# A nanobody interface with a Lachnospiraceae cation transporter

The starting design was a 113-residue nanobody that sat against its target mainly through CDR2 and CDR3. The target was a cation transporter from unclassified Lachnospiraceae, possibly a single domain of it.

Target sequence: MKKTFILEDLDCAHCAQKIEDKVASFDGVSNCKVTFLTQKLVYDVEDDKDKEVEEKMRKFVKETEPDVTVKKA

Starting nanobody: QVQLVESGGGLVQPGRSLRLSCAASGYPVSEHSMAWYRQAPGKQRELVASIFRRGATAYADSVKGRFTISRDNGKNTVYLQMNSLKPEDTAVYYCNVLHTSYWGQGTQVTVSS

Co-folded model of the target and the binder:
């Protein structure tokens, strides 16, 4: 399934790349892209891993970019 | 009701500058991320510049170093300063509230000798 999130207050292109690389490494994730110009995170995830991946993504973002709020698009 | 009105387009020679304005009403530009898009004939609309809620900016590679997005919160207006214009910059330029369907009508920019 395709997932789209807004990374509100993501103000750094390097930080966008760090988030993209980490989420792309999660098991069950493909086609992961963080676009700094739009502040969007998009990925495909296996249906049975959707919740697990979102929880790991939200945890990573909170730990590394505490000013960023993850919103569903 | 949200309205976005672009202005400042025109016909200019290569290497010249233009400043586009986007006057917003019903939507405070200071509290939202704003964007400029452009659409050339026969091409898809493309995002060229964003100004984010807290003031950070981002640019498409094709305009980096030449274009500057800014805003004036007192006038509720977003600007696009376009320097060193090239024929490839010829397009209709649209103002948009990022992540929404709120668009202006567009303003034509033509760069030709």
């Amino acid at each position: 399934m395709k997932k789209t999130f807004i990374l509100e207050d993501l103000d750094c292109a390097h930080c966008a790349q760090k988030i993209e690389d980490k989420v792309a490494s999660f098991d069950g994730v493909s086609n992961c892209k963080v676009t700094f110009l739009t502040q969007k995170l998009v990925y495909d995830v296996e249906d049975d891993k959707d919740k697990e991946v979102e929880e790991k993504m939200r945890k990573f973002v909170k730990e590394t970019e505490p000013d960023v709020t993850v919103k569903k698009a | 009701q949200v309205q976005l009105v672009e202005s400042g387009g025109g016909l200019v020679q290569p290497g010249r500058s233009l400043r586009l304005s986007c006057a917003a009403s019903g939507y405070p530009v200071s509290e939202h991320s704003m964007a400029w898009y452009r659409q050339a004939p026969g091409k898809q609309r493309e995002l060229v510049a964003s100004i984010f809620r807290r003031g950070a900016t981002a640019y498409a590679d094709s305009v980096k170093g030449r274009f500057t997005i800014s805003r004036d919160n007192g006038k509720n207006t977003v600007y696009l300063q376009m320097n060193s214009l090239k024929p490839e910059d010829t397009a209709v330029y649209y103002c948009n509230v990022l992540h929404t369907s709120y668009w202006g009508q567009g303003t034509q920019v033509t760069v030709s000798s």

Residues are numbered sequentially along each chain, without an antibody numbering scheme. All structures and effects came from comparing computed models of the interface, and none was measured.

The target presented a helical stretch, F36, L37 and T38, together with acidic residues in its loops. The nanobody's F52 and A58 rested on F36 and L37, with F52 also reaching the target's Q39. Framework residue L47 lay against L37, and the nanobody's S50 hydrogen-bonded to the L37 backbone. In CDR2, R53 formed salt bridges with the target's E8 and D9, and R54 with D11 and D67. In CDR3, L98 and H99 met the target's T38, and H99 extended to I6 and K40.

## Around the target's D11, T38 and Q39

The A56V mutation was flagged as making little difference to predicted affinity. In CDR2, both alanine and valine lay against the target's D11, so the added methyl groups were accommodated without finding a new partner. The starting design remained the current lead.

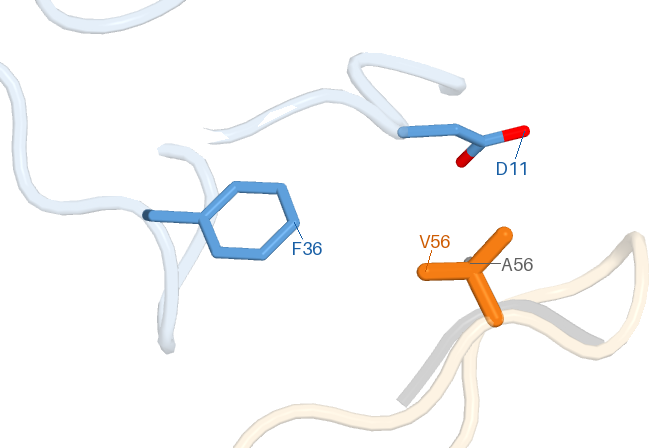
A56V is shown with the target's D11 and F36, with the old side chain in gray, the new one in orange and target residues in blue. These views use one predicted model apiece and draw its polar contacts as dashes; the text follows the consensus of the predictions, so the two can differ.

The takeaway for S33V was that predicted binding deteriorated sharply. This CDR1 serine had only grazed the target's Q39, and with valine the nanobody could not be placed reliably. A branched side chain may have been too bulky here, and the mutation was dropped.

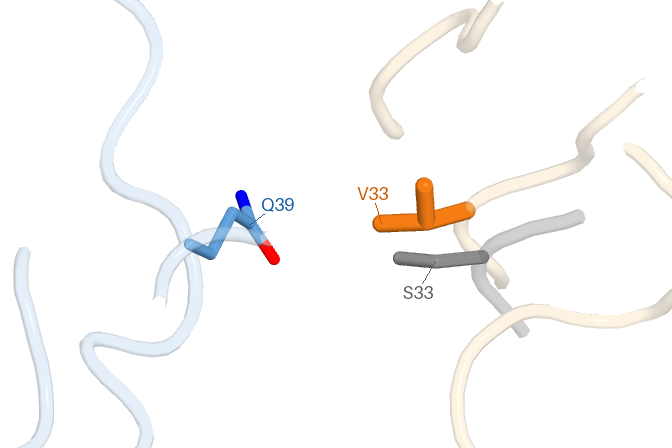
S33V is shown beside the target's Q39.

The modelled affinity of the L98R variant came out far behind that of the current lead. Leucine had rested on the target's T38, whereas the arginine variant had no dependable binding geometry. A long, charged side chain is costly to remove from water, which may explain its poor fit.

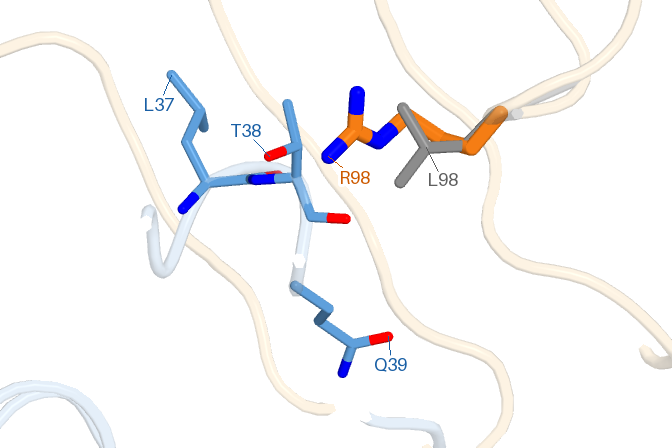
L98R, laid onto the earlier design's pose, is shown with the target's L37, T38 and Q39.

With F52H and T100S applied, binding was predicted to be greatly reduced. The nanobody's F52 had covered the target's F36, L37 and Q39, while T100 had no stable partner, and the variant gave no trustworthy complex. Placing a more polar ring on a hydrophobic patch was the likelier cause, although the mutations were not tested separately.

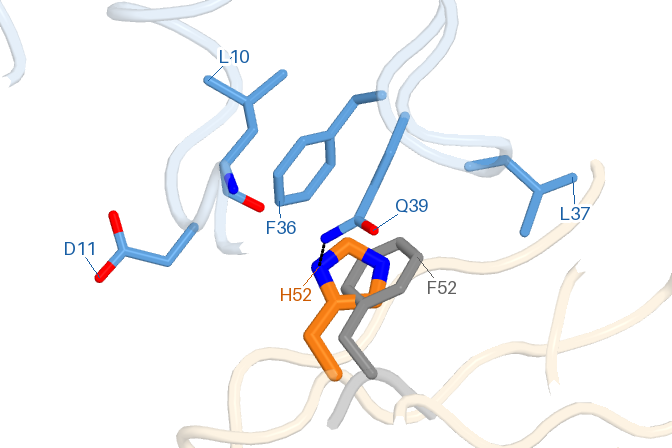
F52H is shown among the target's L10, D11, F36, L37 and Q39.

S33H was evaluated for its effect on binding, and the prediction was unfavorable. Serine's glancing contact with the target's Q39 gave way to an uncertain placement of the whole nanobody. Histidine cost less than the smaller valine had, so size alone could not account for the behavior of this position.

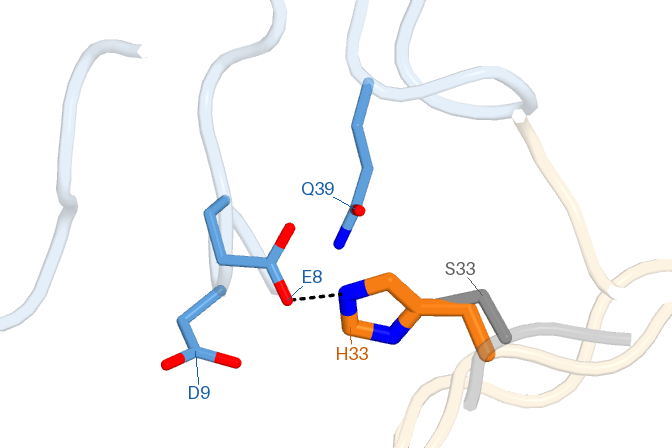
S33H is shown with the target's E8, D9 and Q39.

The pair S33F and A56F was flagged for a large loss of predicted affinity. Aromatic rings replaced small side chains near the target's Q39 and D11, respectively, and no clear binding mode emerged. The result fitted the earlier losses at position 33, but either ring could have contributed. The starting design was still the current lead.

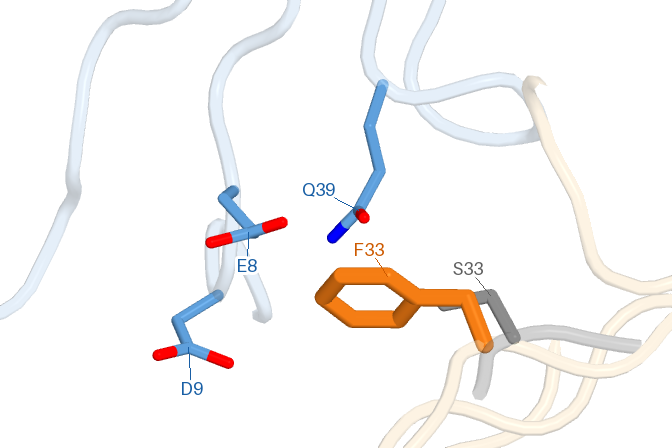
S33F is shown near the target's E8, D9 and Q39.

## CDR2 against the target's L37 and D9

For H32S with S50A, the takeaway was that predicted binding improved, and this variant became the current lead. Position 32 had no persistent target contact before or after. Alanine at position 50 gave up serine's hydrogen bond to the backbone of the target's L37 and only brushed that residue.

Contacts also shifted elsewhere. The nanobody's F52 left L37 and gained D11, and H99 acquired a hydrogen bond to the target's Q39. R53 lost its salt bridge to the target's E8, and R54 no longer lay against D9. The nanobody may have settled into a slightly different seat, but the gain could not be assigned to either mutation alone.

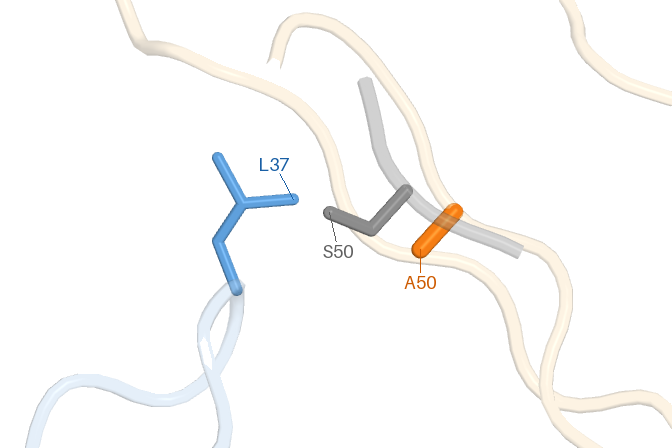
S50A is shown beside the target's L37.

The computed affinity of the variant carrying R53N and Y59L came out behind that of the current lead. At position 53, a salt bridge to the target's D9 became a hydrogen bond, while both residues at position 59 merely skimmed the target's L37. Losing a positive charge beside an acidic loop was a plausible cause, though Y59L may have shared in it.

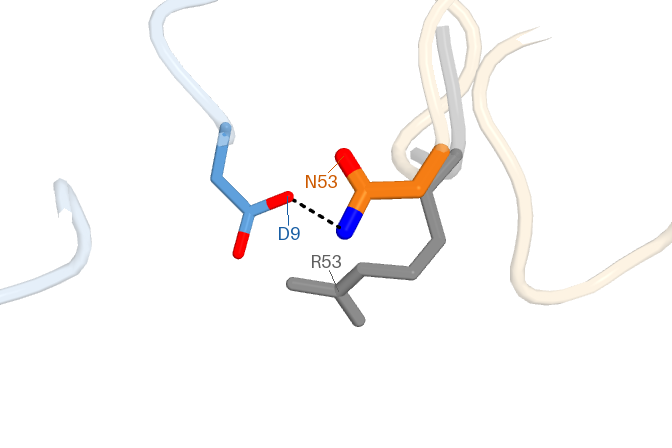
R53N is shown with the target's D9.

With A50P and Y59A applied, binding was expected to be reduced. Proline pressed more closely on the target's L37 than alanine had, and position 59 kept its marginal contact, but the nanobody's A58 lost its hold on L37. Proline restricts the backbone and tyrosine can support a fold, so either mutation might have distorted CDR2. Neither was kept.

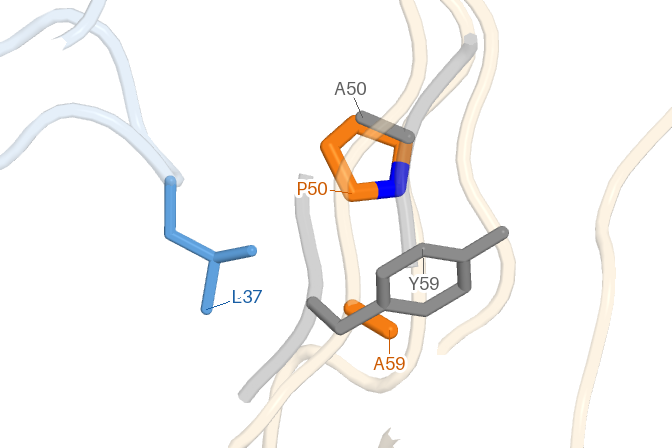
A50P and Y59A are shown with the target's L37.

## CDR1 and the flanks of CDR2

S33G was assessed for its effect on binding, and the computed verdict was favorable. Neither serine nor glycine touched the target consistently in this background, so contacts did not explain the gain. Glycine may have relieved crowding or allowed a better loop conformation, consistent with the losses seen with larger residues. S33G joined H32S and S50A in the current lead.

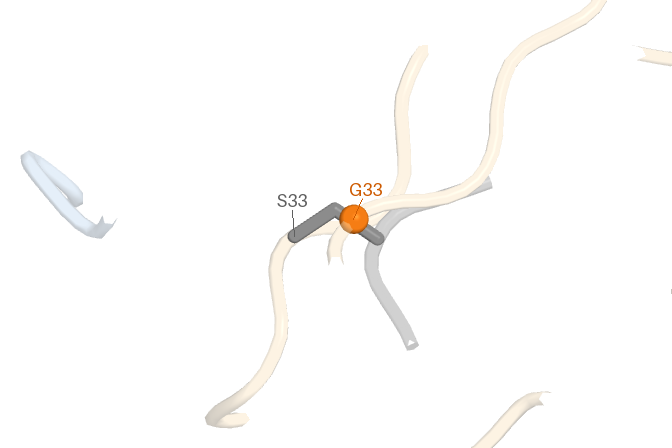
S33G is shown with no target residue close enough to be drawn.

A50P combined with A56R was flagged for a steep fall in predicted affinity. A50 had lightly touched the target's L37 and A56 had rested on D11, but the variant could not be positioned with any certainty. Although arginine might seem a natural partner for aspartate, the nanobody's R54 already paired with D11. Proline had also appeared in an earlier losing variant, so the cause remained unresolved.

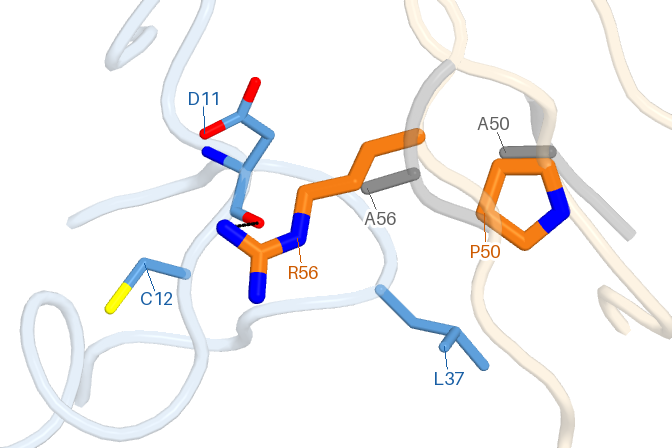
A56R and A50P are shown with the target's D11, C12 and L37.

The takeaway for Y59W was that modelled binding held steady. Tryptophan, like tyrosine, made only slight contact with the target's L37, suggesting that a larger ring had little to add at this edge. The current lead kept its tyrosine.

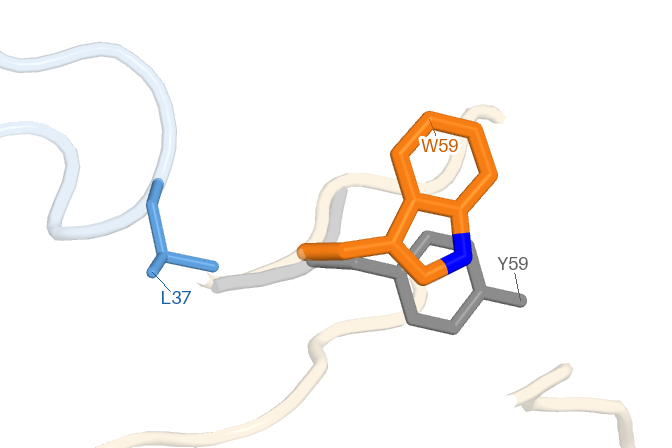
Y59W is shown beside the target's L37.

Set against the current lead, the predicted affinity of the A56S variant came out behind. Serine preserved the packing on the target's D11 and added a hydrogen bond to its backbone. A hydroxyl group must give up bonds to water when it enters an interface, and the new bond may not have repaid that cost.

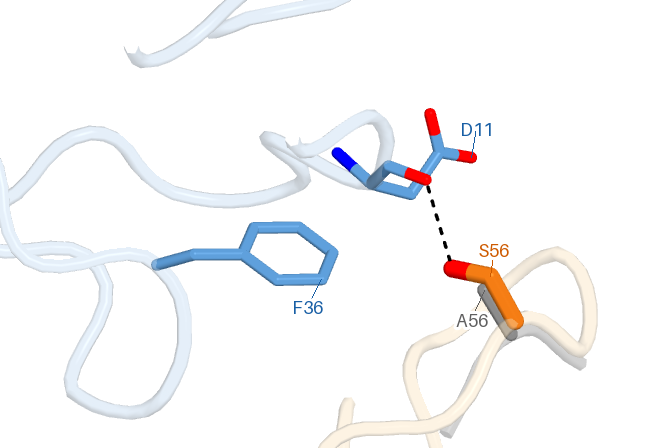
A56S is shown with the target's D11 and F36.

With A56V applied to the current lead, binding was predicted to be enhanced, and the mutation was carried forward. Valine lay against the target's D11 as alanine had, perhaps filling the space more fully. The same mutation had been neutral in the starting design, so its value apparently depended on one or more of the intervening changes at positions 32, 33 and 50.

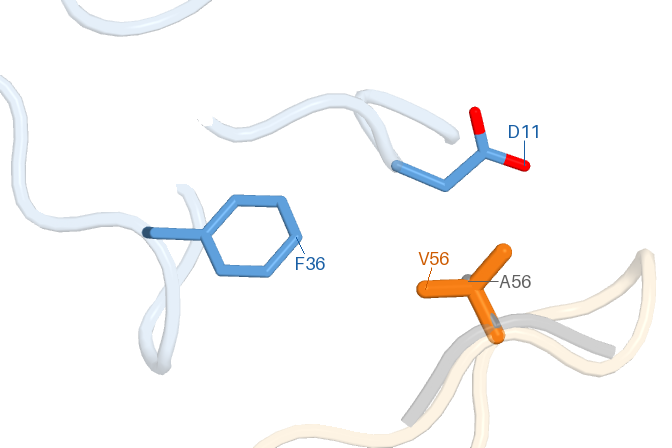
A56V is shown beside the target's D11 and F36.

## CDR3 and CDR2 near the target's Q39

L98K was evaluated for its effect on binding, and the prediction was unfavorable. In the current lead, L98 only grazed the target's Q39. Lysine lay along Q39 and hydrogen-bonded to the backbone of L37, yet these contacts brought no net benefit. Together with the arginine result, this suggested that the site disfavored long, positively charged side chains.

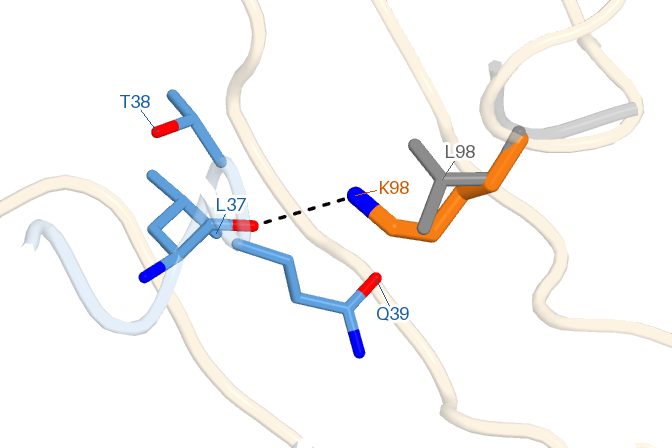
L98K is shown with the target's L37, T38 and Q39.

L98S was flagged as leaving predicted affinity about the same. Serine lost leucine's faint contact with the target's Q39 and found no lasting replacement. Leucine therefore seemed dispensable in this background, implying that the lysine penalty came from what was introduced. The current lead retained L98.

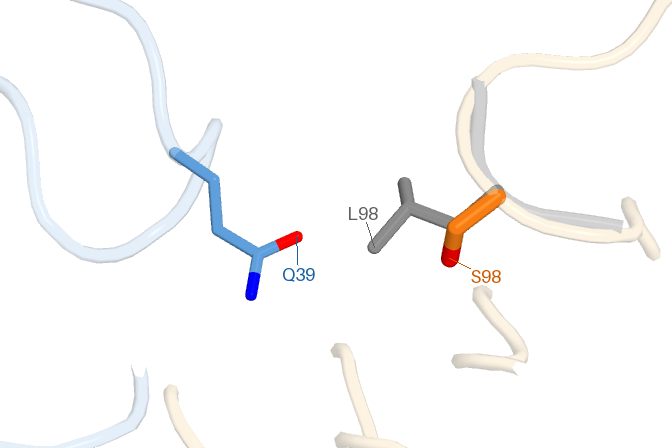
L98S is shown near the target's Q39.

For F52N with Y59L, the takeaway was that predicted binding deteriorated severely. F52 had spanned the target's D11, F36 and Q39, whereas Y59 scarcely reached L37, and the variant yielded no reliable complex. Asparagine lacks the broad nonpolar face of phenylalanine, which made position 52 the stronger suspect, although Y59L was never tested alone.

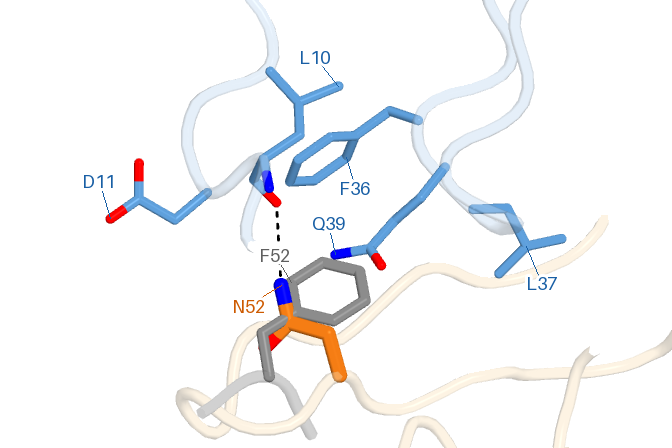
F52N is shown among the target's L10, D11, F36, L37 and Q39.

## The whole interface

The best design overall carried H32S, S33G, S50A and A56V. Its predicted binding was far better than that of the starting design, and its interface was modelled with confidence.

Final nanobody: QVQLVESGGGLVQPGRSLRLSCAASGYPVSESGMAWYRQAPGKQRELVAAIFRRGVTAYADSVKGRFTISRDNGKNTVYLQMNSLKPEDTAVYYCNVLHTSYWGQGTQVTVSS

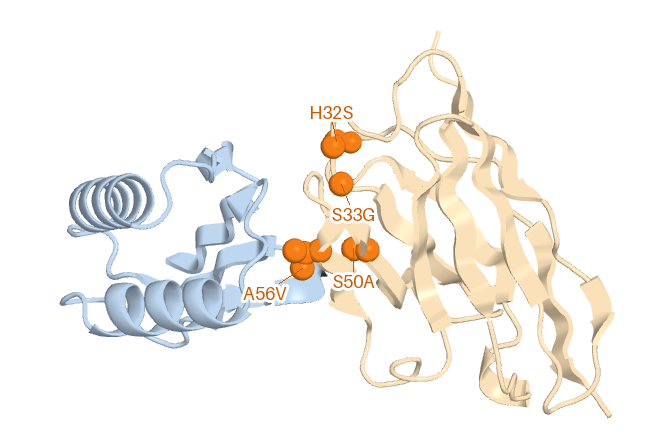
The final complex is shown with the target in pale blue, the nanobody in pale orange and the side chains that differ from the start as orange spheres.

The predictions favored a binder that covered the target's helical patch with nonpolar side chains and met its acidic loops with positive charge. In the final complex, the nanobody's L47 lay on L37 and T38, A58 on F36 and L37, and the F52 ring on D11, F36 and Q39. R53 paired with the target's D9, and R54 with D11 and D67, while H99 rested on I6 and hydrogen-bonded to Q39. The roles of L47, R54, A58 and H99 were inferred from contacts alone, since none was mutated.

Around this core, the predictions favored compact residues on the nanobody: glycine at 33, serine at 32 together with alanine at 50, and valine at 56 once the others were present. Position 59 tolerated tryptophan and position 98 tolerated serine. The predictions disfavored larger side chains at 33, serine at 56, and lysine or arginine at 98. Evidence from paired mutations also argued, less directly, against polar replacements for F52, removal of the charge at 53, proline at 50 and bulky residues at 56.